Designing a nanobody against Brevibacillus HPr

A leucine on a short helix sits in the middle of this site on an HPr family phosphocarrier protein from Brevibacillus, with a strand edge to one side and a proline-bearing patch to the other. The binder is a nanobody, numbered sequentially rather than by an antibody scheme. All structures and outcomes here are computed, not measured.

Target sequence: MKKEISITMTRRLLPAQITQLVRDANRFDSYILIEANNRQINVKNPLSAMSFFPSIKGLTIVVRATGSDADQALGCLCPYFREEQQDGV

Starting nanobody: QVQLVESGGGLVQAGGSLRLSCTASGRTFSISPMAWFRQAPGKEREFLATVNRAATNTYYMDSVKGRFTISRDKGKNTVYLQMDSLKPEDTAVYYCTALINPLDDDLYWGQGTQVTVSS

A model of the two together, with the target as the first chain:
């Protein structure tokens, strides 16, 4: 199963939040990529995440998950990119 | 294929300083960035700081910002961590790591170097 979503980031991620994002991503079997600024990273890699998220200040990102738990993976990760009280479109 | 060797750990009193270094060897032409992590007893490994290949961008965990300084010779595969104003809470094994391919989980770790801060 292959799923993707485009999200305009409304949050600036702090280092502790990036650490937790990576931890949560690693709980899923799906292959999870995040793209912005013509860069793609595997969000399960903690150094990729720490070097990527500070460089994409408030941009629209594409989150792609491929695997049997792709819907659950996207549902878990998307809140990291949006304000807590907003669902986005 | 890539080997990372940390050095500079040891025993130091609170308020003291240490400088760690780490050199990557082997197939290193694609490495960027490099970083330091640490793992205290009973805790998960935590990110401390990262620096890009050009040594122009650094990023720090808030708890160490102002006390720890990551540095790297421009375009080189040696990274340093200057640790000042050390606290007993900084006691941990310190690991160097490097990224080769951002699309998969090819992340290389060193064996670690012990830092012990006595009160």
């Amino acid at each position: 199963m292959k799923k993707e979503i485009s999200i305009t980031m409304t949050r600036r991620l702090l280092p502790a939040q990036i650490t937790q994002l990576v931890r949560d991503a690693n709980r899923f079997d799906s292959y999870i990529l995040i793209e912005a600024n013509n860069r793609q990273i595997n969000v399960k890699n903690p150094l990729s995440a720490m070097s990527f998220f500070p460089s994409i200040k408030g941009l629209t990102i594409v989150v792609r998950a491929t695997g049997s738990d792709a819907d659950q993976a996207l549902g878990c990760l998307c809140p990291y990119f949006r304000e807590e009280q907003q669902d986005g479109v | 294929q890539v080997q990372l060797v940390e050095s500079g750990g040891g025993l130091v009193q609170a308020g003291g300083s240490l400088r760690l270094s780490c050199t990557a060897s082997g197939r290193t032409f694609s490495i960027s960035p490099m970083a330091w992590f640490r793992q205290a007893p009973g805790k998960e490994r935590e990110f401390l700081a990262t620096v890009n290949r050009a040594a122009t961008n650094t990023y720090y965990m808030d708890s160490v910002k102002g006390r720890f300084t990551i540095s790297r010779d421009k375009g080189k595969n040696t990274v340093y961590l200057q640790m000042d104003s050390l606290k007993p809470e900084d006691t941990a094994v310190y690991y160097c790591t490097a990224l080769i391919n951002p699309l998969d989980d090819d992340l290389y770790w060193g064996q670690g170097t012990q830092v012990t801060v006595s009160s």

That central leucine is the target's Leu47. Each trial edits the binder and is compared with the working design, initially the starting nanobody.

Trial 1. Binder Leu107, in CDR3, rests against the target's Asn45, Pro46 and Leu47. Is the Leu107 to Tyr variant worse at binding than the working design? Result: Yes, it is predicted to be far worse. No reliable pose emerges, perhaps because the ring is too bulky for this spot.

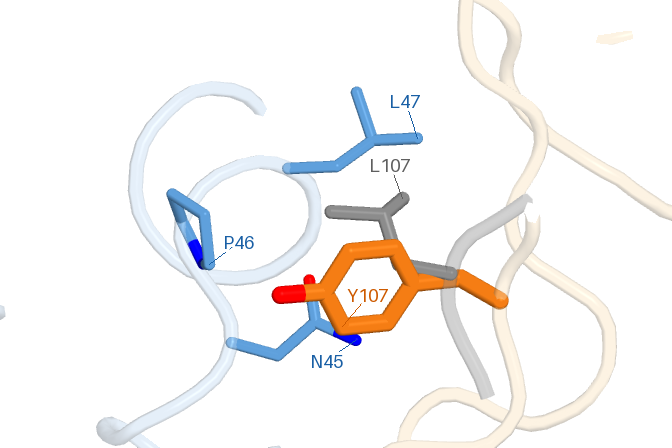
Leu107 to Tyr beside target Asn45, Pro46 and Leu47, with the old side chain gray, the new one orange and target residues blue. Here and below, any dashes link polar atoms that lie close in one sampled model; a bond that most other predictions lack is treated as absent in the text.

Trial 2. Ala35, in CDR1, touches target Leu47. Is Ala35 to Val likely to make the binder stickier? Result: No, it is predicted to be much less sticky. The placement becomes uncertain, suggesting little room for a branched side chain.

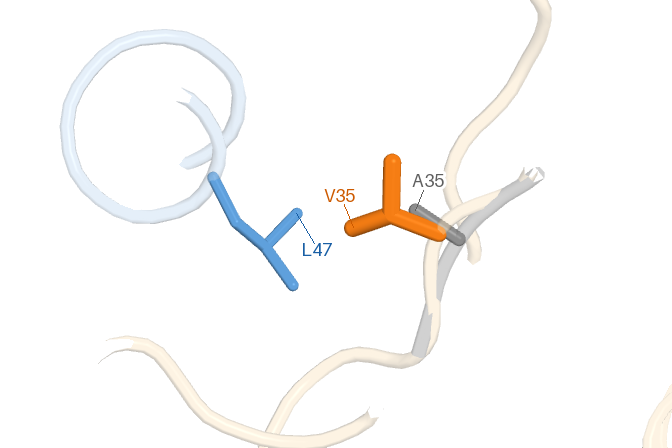
Ala35 to Val, laid onto the earlier pose, with target Leu47.

Trial 3. Leu99, in CDR3, lies against target Leu47 and Ser48. Is Leu99 to Pro beneficial, detrimental or neutral? Result: Strongly detrimental in the prediction, with no dependable pose. Proline shortens the hydrophobic reach and may distort the base of the loop.

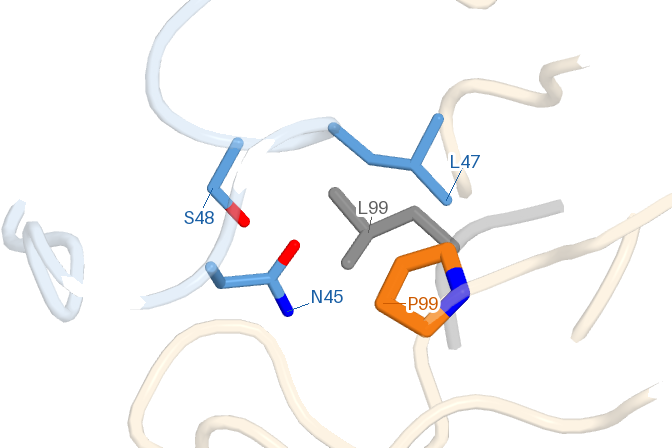
Leu99 to Pro near target Asn45, Leu47 and Ser48.

Trial 4. Asp104, in CDR3, makes a backbone hydrogen bond to target Asn45. Which binds more tightly, the Asp104 to His variant or the working design? Result: The working design, by a wide computed margin. The variant finds no convincing pose; losing the charge or adding a ring may unsettle the loop.

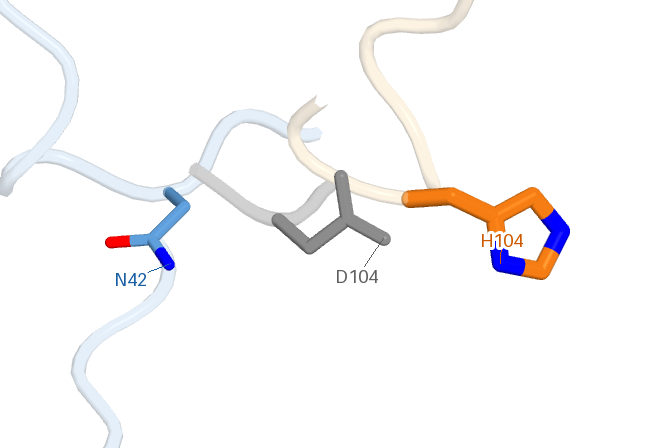
Asp104 to His, laid onto the earlier pose, with target Asn42.

Trial 5. Asp104 again starts with its backbone bond to target Asn45. Is Asp104 to Glu an upgrade or a downgrade? Result: Neither; a predicted sideways move, so Asp stays. Glutamate keeps the bond and the charge, and its extra length seems tolerated.

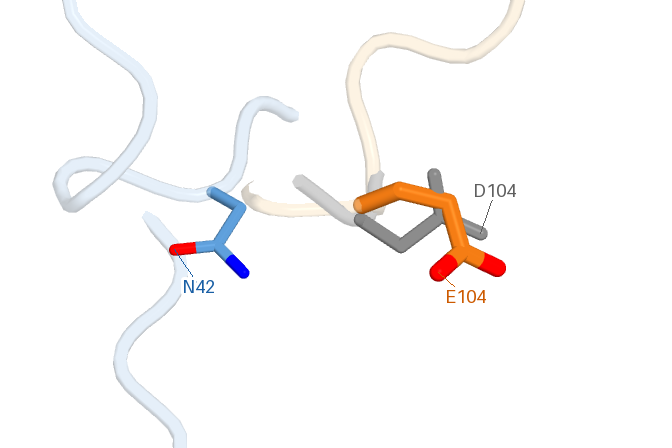
Asp104 to Glu near target Asn42.

Trial 6. Pro102, in CDR3, contacts target Ile41 and pairs backbone to backbone with Asn42. How does binding shift, if at all, with Pro102 to Asp? Result: Predicted binding shifts sharply downward, and the pose is unresolved. Proline probably shapes the backbone for this pairing, while a charge suits Ile41 poorly.

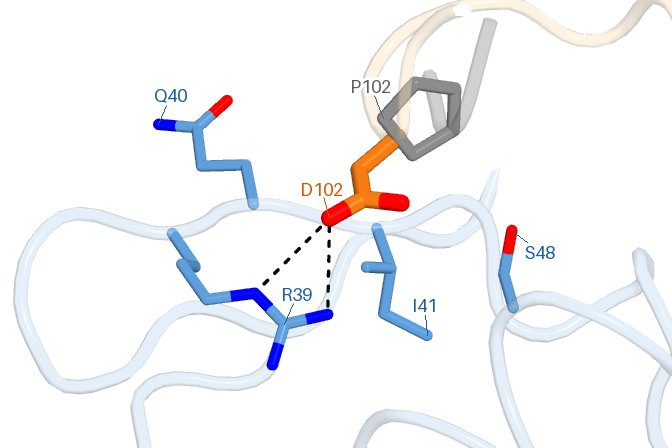
Pro102 to Asp near target Arg39, Gln40, Ile41 and Ser48.

Trial 7. Ala35 touches target Leu47, while Leu103, in CDR3, lies on target Gln40 and Ile41 and bonds through its backbone to Tyr31. Is a variant with Ala35 to Ile and Leu103 to Tyr worse at binding? Result: Yes, far worse by prediction, without a trustworthy pose. Either enlargement could crowd the interface, and this trial cannot separate them.

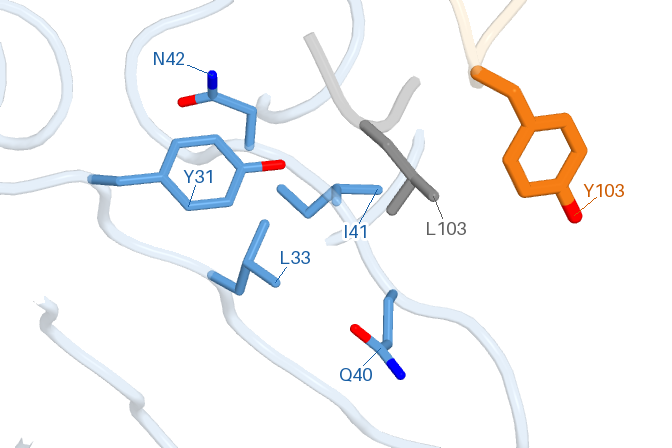
Leu103 to Tyr, laid onto the earlier pose, with target Tyr31, Leu33, Gln40, Ile41 and Asn42.

Trial 8. Tyr59, in CDR2, rests on target Pro15 and Pro54. Is Tyr59 to Gln likely to make the binder stickier? Result: Yes, it is predicted to be stickier, and the edit joins the working design. Glutamine keeps the Pro15 contact and hydrogen-bonds to the backbone of target Met50. Elsewhere, binder Met61 reaches target Ala16, and binder Asp105 bonds to target Asn42. The gain may reflect this wider resettling as much as the amide itself.

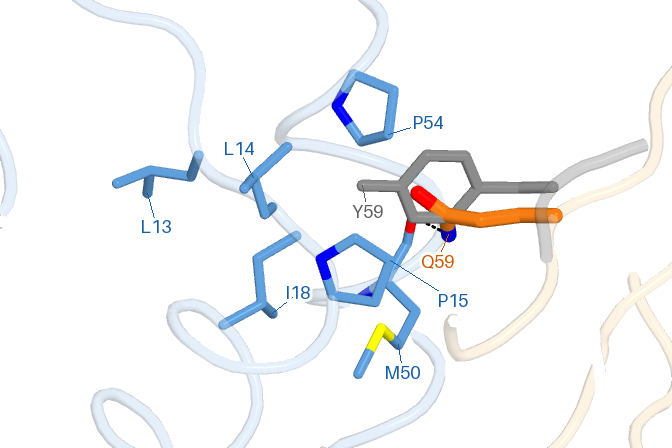
Tyr59 to Gln among target Leu13, Leu14, Pro15, Ile18, Met50 and Pro54.

Trial 9. Ala35 still sits against target Leu47. Is Ala35 to Ile, on its own, beneficial, detrimental or neutral? Result: Heavily detrimental in the model, leaving no reliable pose. As with valine, crowding is the likely cause, and this edit could have sufficed for the loss in trial 7.

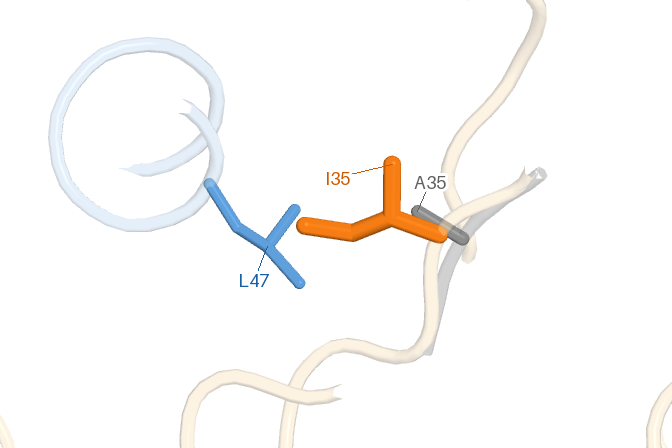
Ala35 to Ile, laid onto the earlier pose, with target Leu47.

Trial 10. Ala98, at the start of CDR3, only grazes target Leu47. Which binds more tightly, the Ala98 to Val variant or the working design? Result: The variant is predicted to, and Val98 is carried forward. Valine also just brushes Leu47, and binder Pro33 loses its contact there. The contacts do not explain the gain; firmer support for the loop is one possibility.

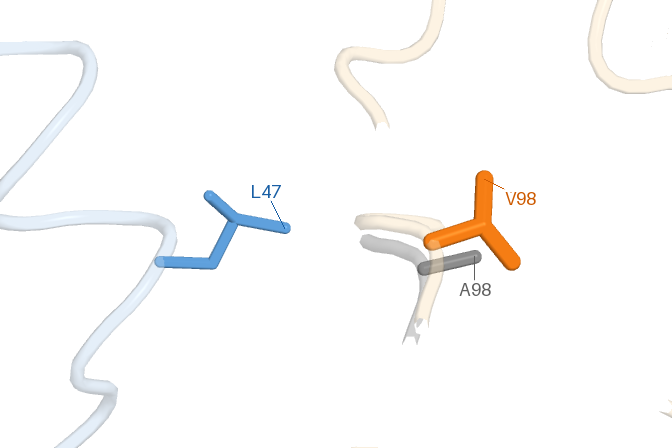
Ala98 to Val near target Leu47.

Trial 11. Leu103 covers target Gln40 and Ile41, and its backbone now bonds to Tyr31 and Asn42. Is Leu103 to Ala an upgrade or a downgrade? Result: A predicted downgrade. The backbone bonds survive, but the packing goes, as does binder Asp105's bond to target Asn42. A methyl group seems too short for this surface.

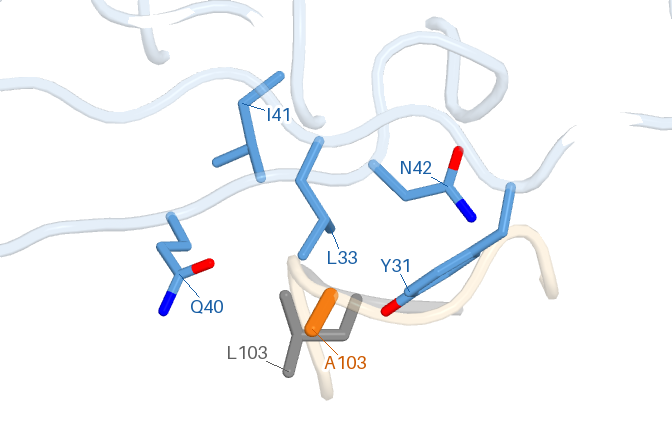
Leu103 to Ala with target Tyr31, Leu33, Gln40, Ile41 and Asn42.

Trial 12. Asn101, in CDR3, makes only marginal contact with target Asn45. How does binding shift with Asn101 to Gln? Result: It shifts far downward in the prediction. Glutamine holds no consistent target contact, though binder Pro33 returns to target Leu47. These changes hardly explain the drop, so asparagine may help shape the loop.

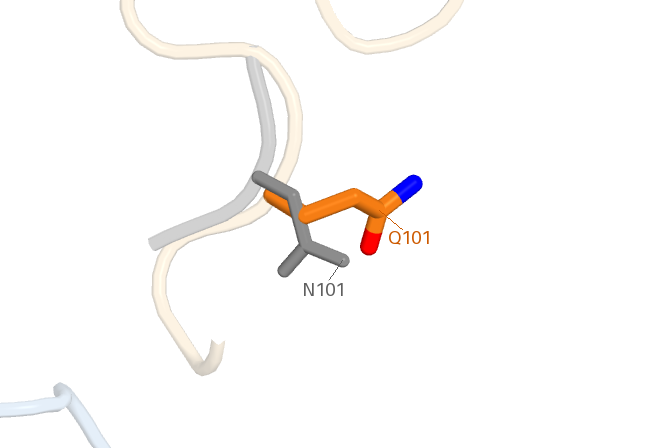
Asn101 to Gln, with no target residue close enough to draw.

Trial 13. In CDR3, Asp105 hydrogen-bonds to target Asn42, and Asp106 makes a backbone bond to target Asn45. Is a variant with Asp105 to Leu and Asp106 to Tyr worse at binding? Result: Yes, its computed binding is much worse and its pose uncertain. Bulky, uncharged groups may suit this polar stretch poorly, but neither edit can be singled out.

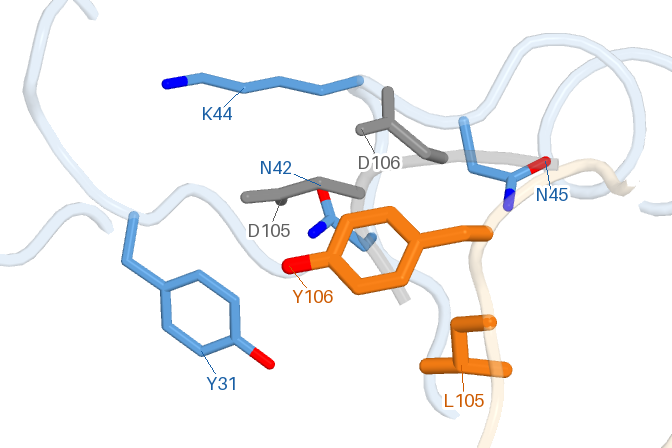
Asp105 to Leu and Asp106 to Tyr, laid onto the earlier pose, with target Tyr31, Asn42, Lys44 and Asn45.

Trial 14. Leu107 nestles against target Asn45, Pro46 and Leu47. Is Leu107 to Phe likely to make the binder stickier? Result: No, it is expected to be far less sticky. Phenylalanine touches the same residues, but binder Asp105 and Asp106 lose their bonds to target Asn42 and Asn45. The ring probably displaces the neighboring loop, which suggests that tyrosine's problem was more than its hydroxyl.

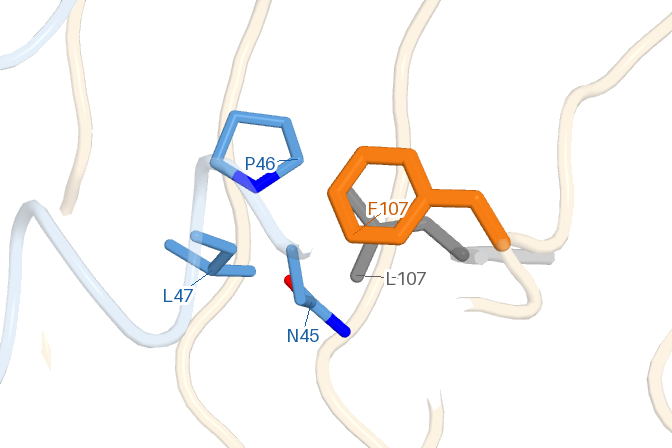
Leu107 to Phe beside target Asn45, Pro46 and Leu47.

Trial 15. Leu103 lies on target Gln40 and Ile41, with backbone bonds to Tyr31 and Asn42. Is Leu103 to Trp beneficial, detrimental or neutral? Result: Severely detrimental, as modelled. The backbone bonds remain, yet the packing disappears. Taken with alanine, this suggests that fit matters more than sheer hydrophobic area.

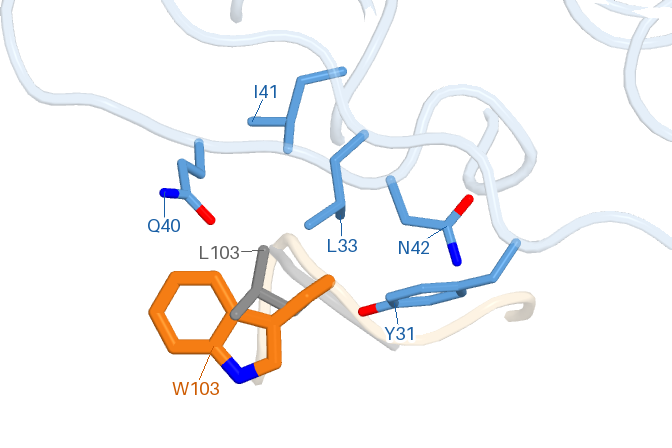
Leu103 to Trp with target Tyr31, Leu33, Gln40, Ile41 and Asn42.

Trial 16. Asp104 has its backbone bond to target Asn45, and Asp105 bonds to target Asn42. Which binds more tightly, the working design or a variant with Asp104 to Leu and Asp105 to Asn? Result: The working design, by prediction. Leu104 keeps the backbone bond, while Asn105 instead bonds to target Asn26 and leans on Lys44. Binder Pro102 loses a backbone bond to target Ser48, and binder Leu103 leaves target Ile41. The loop seems to slip, though either edit could be responsible.

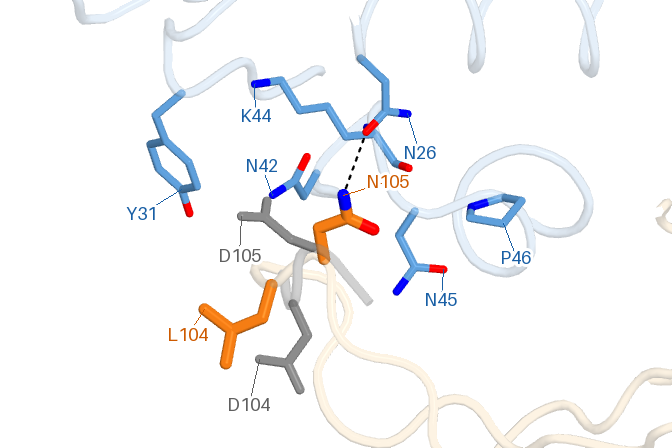
Asp104 to Leu and Asp105 to Asn with target Asn26, Tyr31, Asn42, Lys44, Asn45 and Pro46.

Trial 17. Gln59 now touches target Pro15 and Pro54 and bonds to the Met50 backbone, while Asp105 bonds to target Asn42. Is Gln59 to Tyr with Asp105 to Pro an upgrade or a downgrade? Result: A predicted upgrade, and both edits are kept. Tyrosine spreads over target Pro15, Ile18, Met50 and Pro54, more broadly than at the start, and proline settles against target Asn42 and Lys44. Packing replaces hydrogen bonding at both positions, and proline may stiffen the loop, but neither edit earns the credit alone.

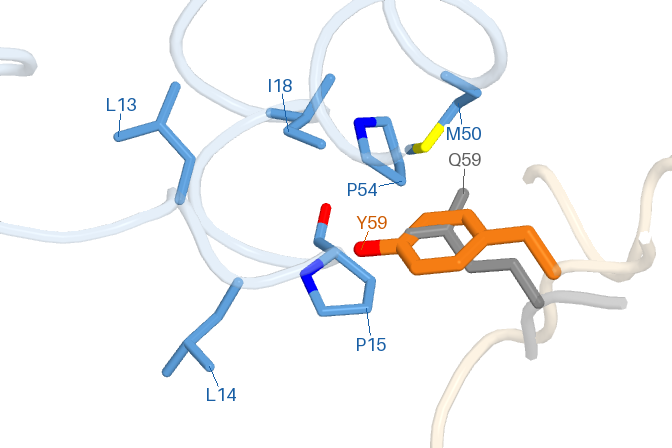
Gln59 to Tyr among target Leu13, Leu14, Pro15, Ile18, Met50 and Pro54.

Trial 18. Asn101 skims target Asn45, and Pro105 rests on target Asn42 and Lys44. How does binding shift with Asn101 to Ile plus Pro105 to Ser? Result: Predicted binding falls steeply, with no credible pose. Either edit might disturb the loop's shape, and their effects cannot be separated.

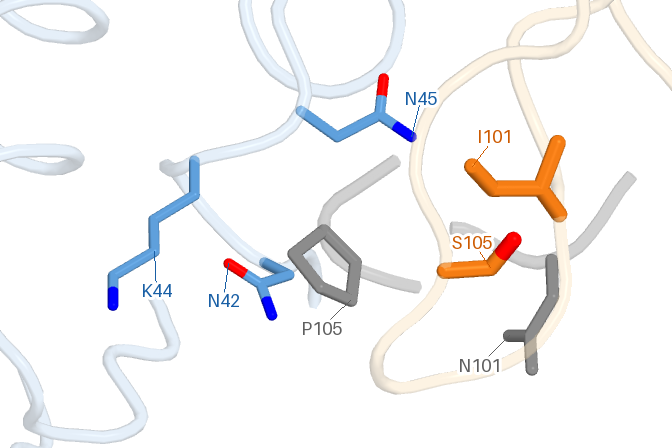
Asn101 to Ile and Pro105 to Ser, laid onto the earlier pose, with target Asn42, Lys44 and Asn45.

Trial 19. Leu107 still contacts target Asn45, Pro46 and Leu47, now with Pro105 nearby. Is the Leu107 to Phe variant worse at binding in this setting? Result: Yes, it is predicted to be far worse, this time without a reliable pose. The revised loop apparently leaves no more room for a ring.

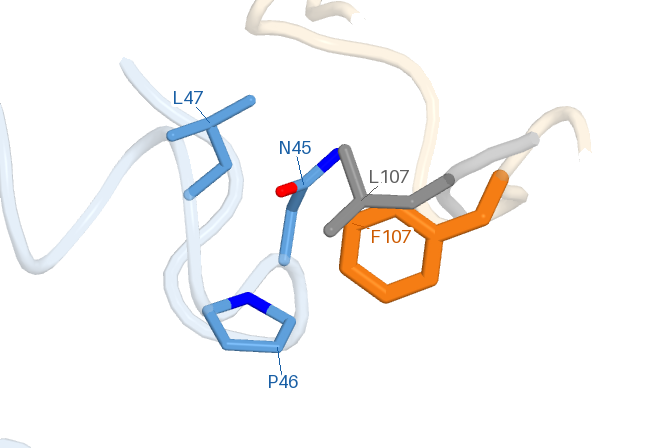
Leu107 to Phe near target Asn45, Pro46 and Leu47.

The best design overall comes from trial 17. It differs from the start only by Ala98 to Val and Asp105 to Pro, since position 59 returns to tyrosine. Its interface is confidently modelled, and its predicted binding is far better than the starting nanobody's.

Final nanobody: QVQLVESGGGLVQAGGSLRLSCTASGRTFSISPMAWFRQAPGKEREFLATVNRAATNTYYMDSVKGRFTISRDKGKNTVYLQMDSLKPEDTAVYYCTVLINPLDPDLYWGQGTQVTVSS

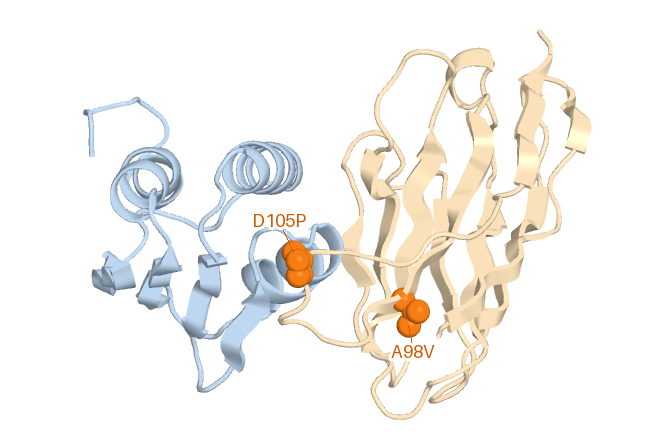
The whole final complex, with the target pale blue, the binder pale orange and side chains that differ from the start as orange spheres.

Around target Leu47, the predictions favor a close aliphatic fit from the binder: a small Ala35, with leucines at 99 and 107. Val98 helps just outside this contact. They disfavor branching at 35, proline at 99 and aromatic rings at 107.

Along the target's Gln40 to Asn45 stretch, they favor a CDR3 shaped for backbone hydrogen bonds, with Asn101, Pro102, a medium-sized Leu103 and an acidic residue at 104. Pro105 and Asp106 belong to the best design, though neither position is tested alone. Avoid Gln101, Asp102, His104, and either alanine or tryptophan at 103.

At the target's Pro15 patch, the predictions accept glutamine or tyrosine at binder position 59, depending on context. In the binder's framework, Phe37 meets target Pro46, Phe47 meets target Met50, Met61 meets target Pro15, and Glu44 forms a salt bridge with target Arg23; these positions remain untested. Overall, the predictions favor preserving the snug center and the loop's backbone contacts over adding bulk.